Side-chain changes in a nanobody designed against histone H1

The target was histone H1 from Actinomycetota, possibly a single domain of it: MTGRADEIVERLSVISDEIADLAIDSIREALRSGATARPAAEKRLTQARRAVEKAVDLLRGVEDEAANNG

The starting nanobody, numbered sequentially along its chain, was: QVQLQESGGGLVQAGGSLRLSCAASEHPRSIKALGWFRQAPGKEREFVAAIRTRSGNTYYADSVKGRFTISRDNAKRTQYLQMSSLKPEDTAVYYCAAGGPYMFEYNPDEVAYWGQGTQVTVSS

Co-folded model of the target and the binder:
Amino acid sequence: MTGRADEIVERLSVISDEIADLAIDSIREALRSGATARPAAEKRLTQARRAVEKAVDLLRGVEDEAANNG
Amino acid sequence: QVQLQESGGGLVQAGGSLRLSCAASEHPRSIKALGWFRQAPGKEREFVAAIRTRSGNTYYADSVKGRFTISRDNAKRTQYLQMSSLKPEDTAVYYCAAGGPYMFEYNPDEVAYWGQGTQVTVSS
């Protein structure tokens, strides 16, 4: 259980970083084109990134409860 | 609560070099980037450099690219800004920053923690 949960947490953390990279690409592209407002694509990507980080937090909570019950 | 402490500021002649350091009291998982901003008198605080904590990717303002290098030492929870070929225009208070992955000029709200600032003065 804990070993598999740790693996899932790591995979989700990598995915979160990849989503952040897409958001950064969107920001950099907007800046090159002279935009002064937050790109719509970046807003959606940030929402997705935060949802993944929430999933990571929840999975770490499962590990904590498993350790306490052990 | 993360506390950031800068050091290494001072007076230096144009063309000279200076290395700024920033030590952090802890490094929570929520910190995805480390960076530096600066503020000259009468101007808005501006982005200087950032480094992503997982990937190590670095980003620089156009005004400092090629002259400044950001780095970190994870074991000491310390980040550095190596400044070379300094110009009087680089004179400012330099602030260490830590926060989310988009700590660029466009998204200053991503900074979760600020240092107190260290003065850098470049004389001609």

Every structure and binding outcome here was computed, and none was measured.

In round 1, R54Y in the binder's CDR2 loop strengthened predicted binding. The arginine had formed salt bridges with target E10 and D17. The tyrosine instead lay against target S13, V14 and D17, with a backbone hydrogen bond to D17, suggesting that this stretch of helix valued a broad ring over a charge. The variant became the template, the design on which further changes were made.

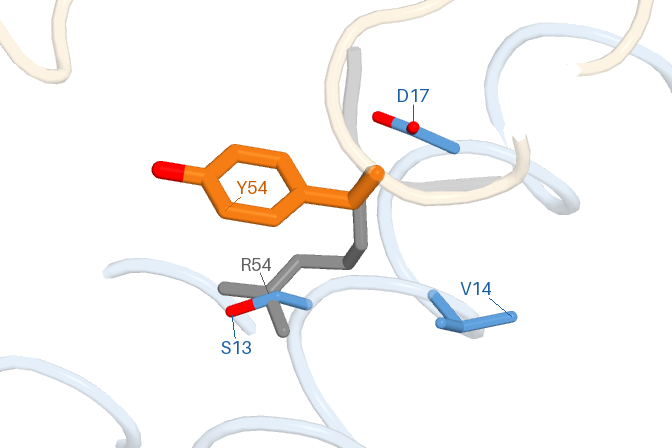
R54Y beside target S13, V14 and D17, with the old binder laid onto the new pose (old side chain gray, new one orange, target residues blue). Dashes in these pictures mark polar contacts in a single prediction; the text follows the consensus of the predictions, so the two can differ.

In round 2, modelled affinity after R52N stood far below that of the template. The arginine had stretched across target D17 and A20 and paired with D21, which a short, neutral asparagine could hardly imitate. The variant had no reliable pose, so that explanation remained an inference, and the change was dropped.

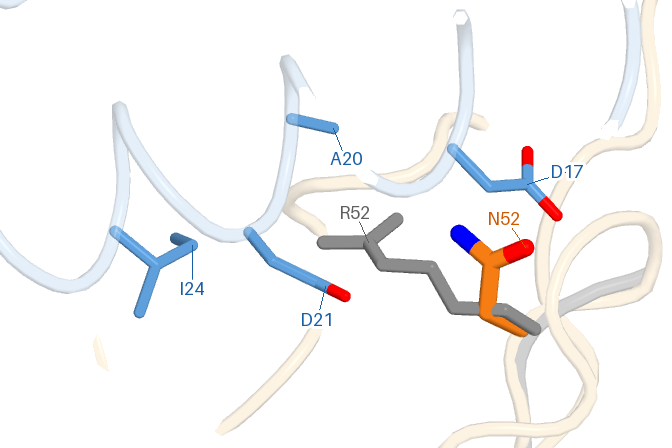
R52N laid onto the earlier pose, near target D17, A20, D21 and I24.

Round 3 combined R52L, Y54F and Y102L, which left the nanobody a weaker predicted binder. The pose shifted: binder L52 met target I24 with no salt bridge to D21, F54 moved from target S13 and V14 toward A20, and L102 lacked the tyrosine's hydrogen bond to target T46. Stripping polar groups may have loosened the alignment, but no single change could be blamed. The template stayed.

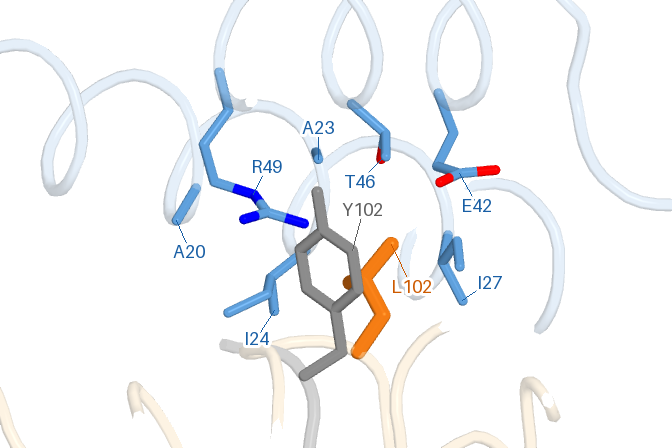
Y102L among target A23, I24, I27, E42 and T46.

In round 4, per the model, K32R in CDR1 probably boosted affinity. The lysine had paired only with target E53. Arginine kept that salt bridge, added another to target D17 and hydrogen-bonded to the backbone of S13, presumably because its wide guanidinium group can serve several partners at once. The change was kept.

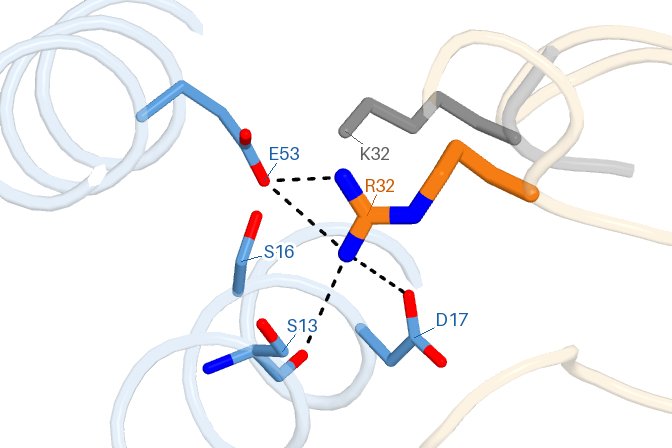
K32R with target S13, S16, D17 and E53.

In round 5, the T53V variant was predicted to engage the target about as strongly as the template did. Threonine and the similarly shaped valine both merely grazed target D17, so the hydroxyl seemed dispensable. The template kept its threonine.

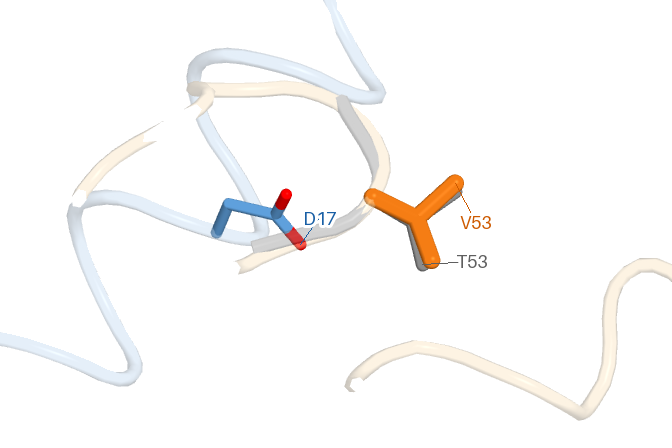
T53V next to target D17.

In round 6, introducing S55A, Y59D and E105N raised the binder's computed affinity. Binder position 59 exchanged its contacts with target D21 for a salt bridge to R28, while N105 settled against target I24. Binder A55 preserved the serine's backbone hydrogen bond to target D17, which needed no hydroxyl. The new charge pair was a plausible contributor, though it was not tested alone, and all three changes were carried forward.

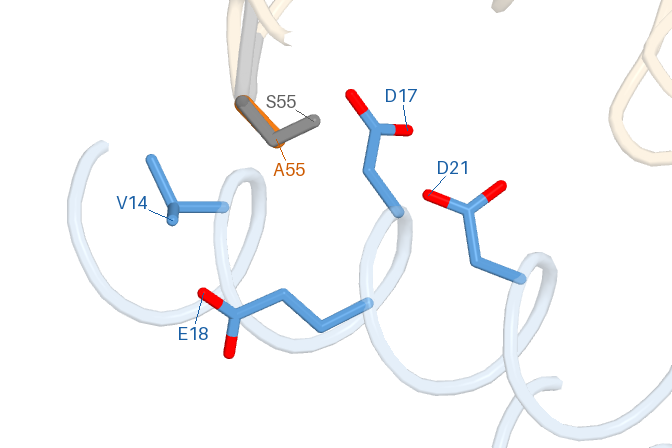
S55A near target V14, D17, E18 and D21.

In round 7, R29Y, T53V, N57S and P101F together strengthened predicted binding. Binder R29 had paired with target E53 but sat close to the like-charged R60. Tyrosine removed that repulsion, still rested on target V56 and R60, and hydrogen-bonded to S13 and E53. In CDR3, proline had touched only target R49, whereas F101 also covered S16, A20 and E53. Binder S57 retained a hydrogen bond to target D21, and V53 remained peripheral. The four entered the template together, sharing the credit.

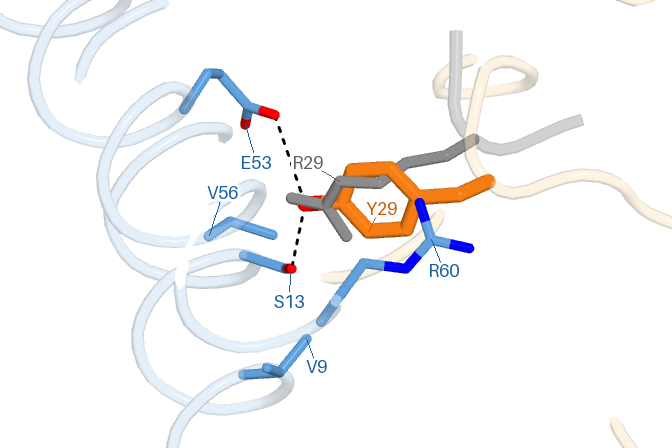
R29Y with target S13, E53, V56 and R60.

In round 8, expected affinity after F101L fell below that of the template. Leucine reached only target E53, giving up the ring's contacts with S16, A20 and R49. Hydrophobicity alone apparently could not replace a broad, flat surface, and phenylalanine stayed.

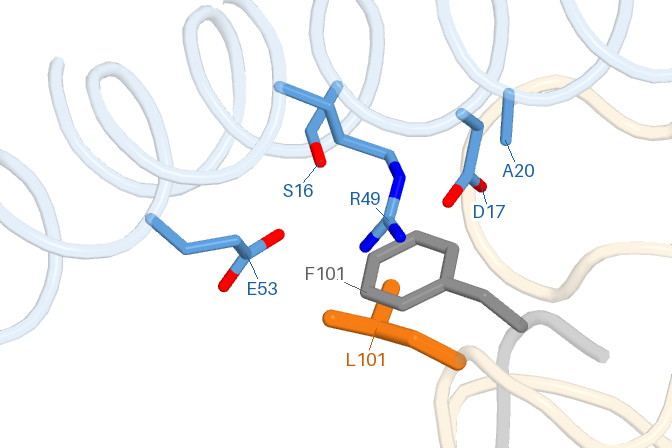
F101L facing target S16, A20, R49 and E53.

Round 9 brought R32K, A55L, Y102N and F104D, leaving a much weaker predicted binder that could not be placed with confidence. In the template, R32 had bridged target D17 and E53, A55 had touched target D17, Y102 had bonded to target R49 and R50, and F104 had leaned on target I24. Putting a charge beside that isoleucine was one of several possible costs. The set was discarded.

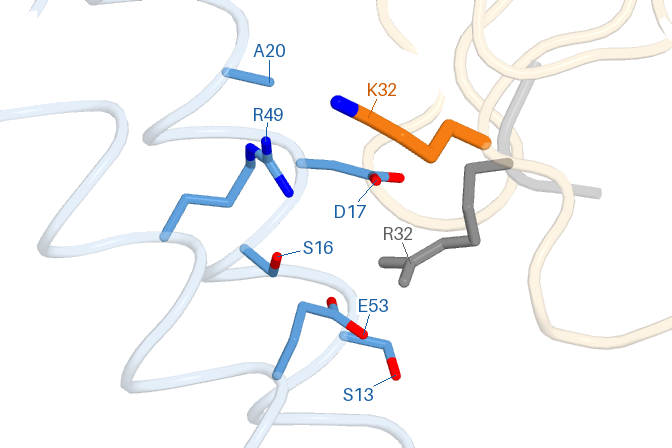
R32K laid onto the earlier pose, near target S13, D17 and E53.

In round 10, the model indicated that A55H probably lowered affinity. Histidine kept the alanine's contacts with target D17 and added a hydrogen bond to E18, while binder Y29 lost its bond to target E53. This exchange did not clearly explain the decline, and alanine was retained.

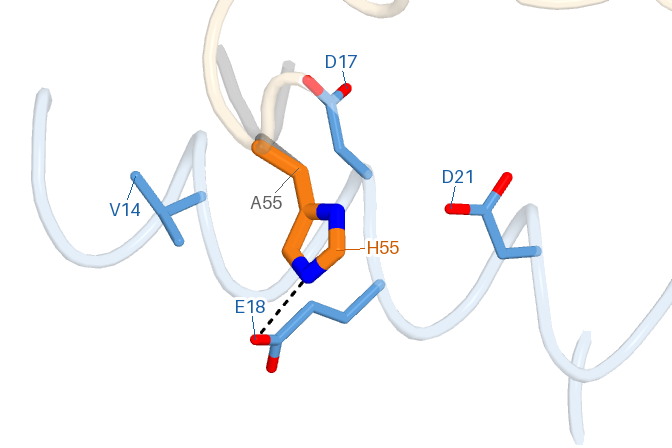
A55H beside target V14, D17, E18 and D21.

In round 11, the F101K variant was predicted to engage the target less strongly than the template did. Lysine gained a salt bridge to target E53 and a backbone hydrogen bond to R49, but abandoned S16 and A20. Binder Y29 and Y102 also lost hydrogen bonds, and binder R52 came near the like-charged target R49. The charge pair seemed a poor trade for the ring and was not adopted.

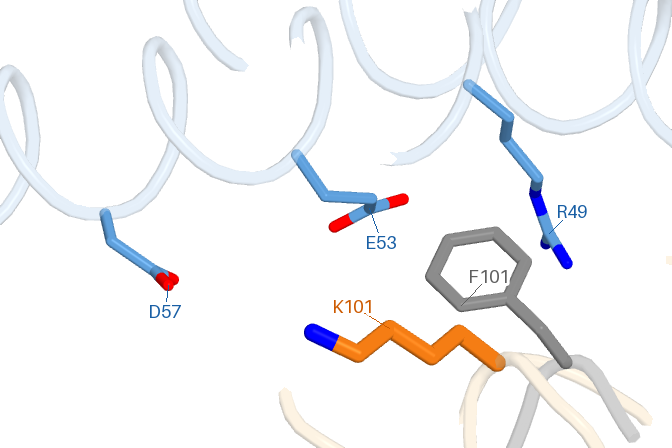
F101K near target R49, E53 and D57, with the old binder laid onto the new pose.

In round 12, introducing Y54L sharply lowered computed affinity. The tyrosine had spanned target E10, S13 and V14, of which leucine reached only S13. Since the backbone hydrogen bond to target D17 survived, lost side-chain coverage was the likelier cause. Tyrosine stayed.

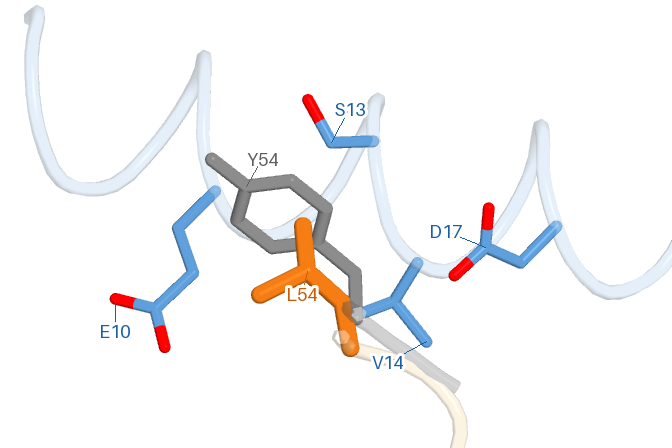
Y54L against target E10, S13, V14 and D17.

In round 13, A55S, D59S, F101K and Y106L greatly weakened predicted binding. Target R28 lost both its salt bridge from binder D59 and its hydrogen bond from Y106. Binder K101 again covered less than the ring, and binder R32 and R52 approached the positive target R49. An added hydrogen bond from S55 to target D17 apparently could not compensate, and none of the changes was kept.

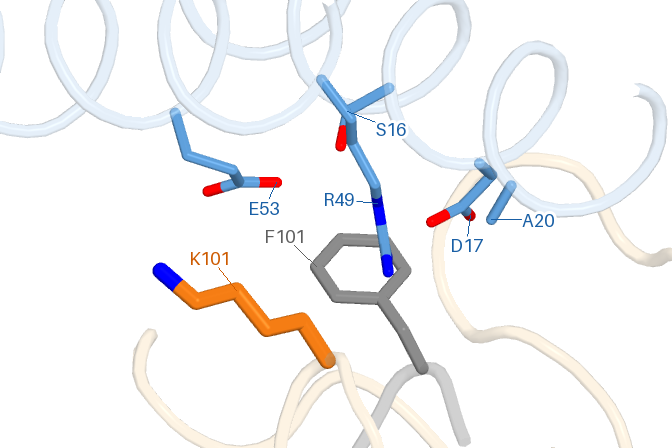
F101K among target S16, D17, A20, R49 and E53.

In round 14, modelled affinity after Y29R, V53I, Y54R and S57N stood far below that of the template. Binder R29 again faced the positive target R60. Binder R54 recovered a salt bridge to target E10, but positions 54 and 55 lost their backbone hydrogen bonds to target D17. Binder I53 made no lasting contact and N57 still bonded to target D21, so suspicion fell on the arginines, without proof. The template was unchanged.

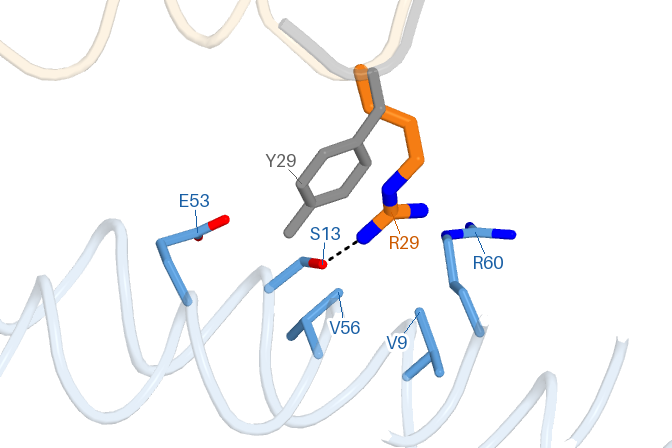
Y29R with target S13, E53, V56 and R60.

In round 15, R52P, V53A, D59T and Y102H left the nanobody a far weaker predicted binder, with no trustworthy pose. The set removed the charges that had paired with target D21 and R28, along with the tyrosine that had bonded to target R49 and R50. Proline may also have distorted CDR2. All four were set aside.

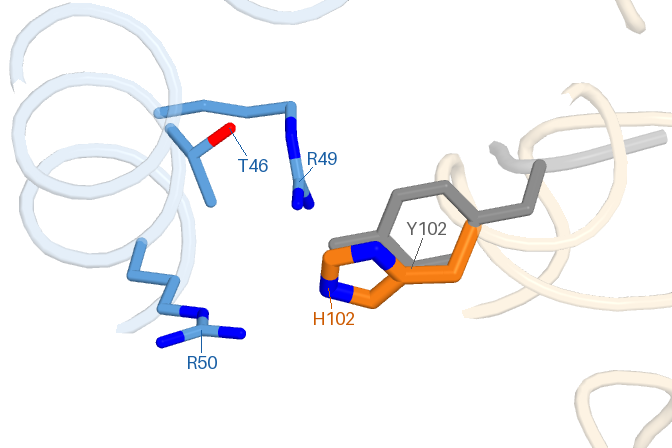
Y102H near target T46, R49 and R50.

In round 16, according to the model, Y29A, F101Y and N105Y probably lowered affinity a great deal. Alanine only brushed target R60, forfeiting S13, E53 and V56. Binder Y101 bonded to target D17 but left S16 and E53, while binder Y105 gained a hydrogen bond to target R28 as Y106 lost its own. The missing ring at position 29 may have outweighed the gains, though it was not isolated. The template held.

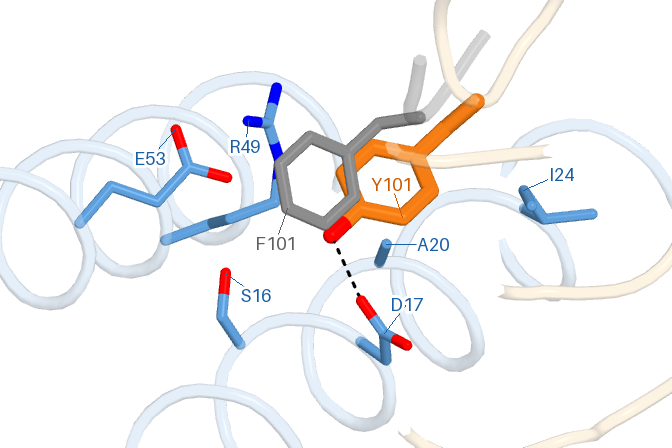
F101Y among target S16, D17, A20, R49 and E53.

The best design came from round 7 and was predicted to bind far better than the start. It carried R29Y, K32R, T53V, R54Y, S55A, N57S, Y59D, P101F and E105N.

Its sequence was: QVQLQESGGGLVQAGGSLRLSCAASEHPYSIRALGWFRQAPGKEREFVAAIRVYAGSTDYADSVKGRFTISRDNAKRTQYLQMSSLKPEDTAVYYCAAGGFYMFNYNPDEVAYWGQGTQVTVSS

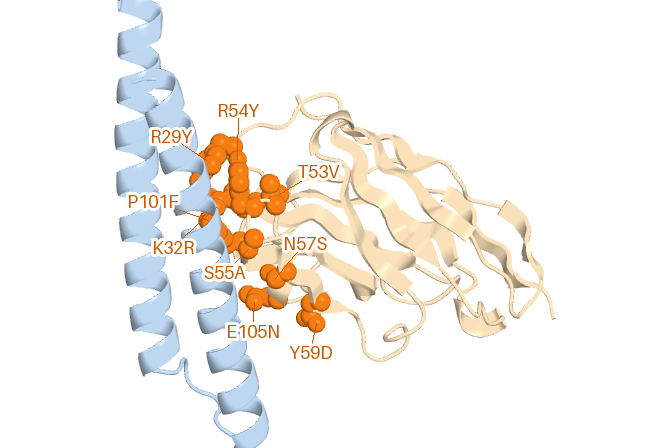
The whole final complex, with the target pale blue, the binder pale orange and side chains that differ from the start as orange spheres.

The predictions favored a binder that laid aromatic rings along the target's helices and aimed arginines at its acids. Single changes gave the clearest support to binder R32, bridging target D17 and E53; R52, paired with target D21; Y54, over target E10, S13 and V14; and F101, across target S16, A20, R49 and E53. Alanine was preferred to histidine at binder position 55, while position 53 accepted threonine or valine.

Grouped changes gave softer support to binder Y29 beside target R60, D59 and Y106 at target R28, Y102 at target R49 and R50, and F104 on target I24. The predictions disfavored shortening binder R52 or replacing the rings at 54 and 101 with leucine or a positive side chain, even when a salt bridge resulted. More tentatively, they also argued against a positive charge next to target R60.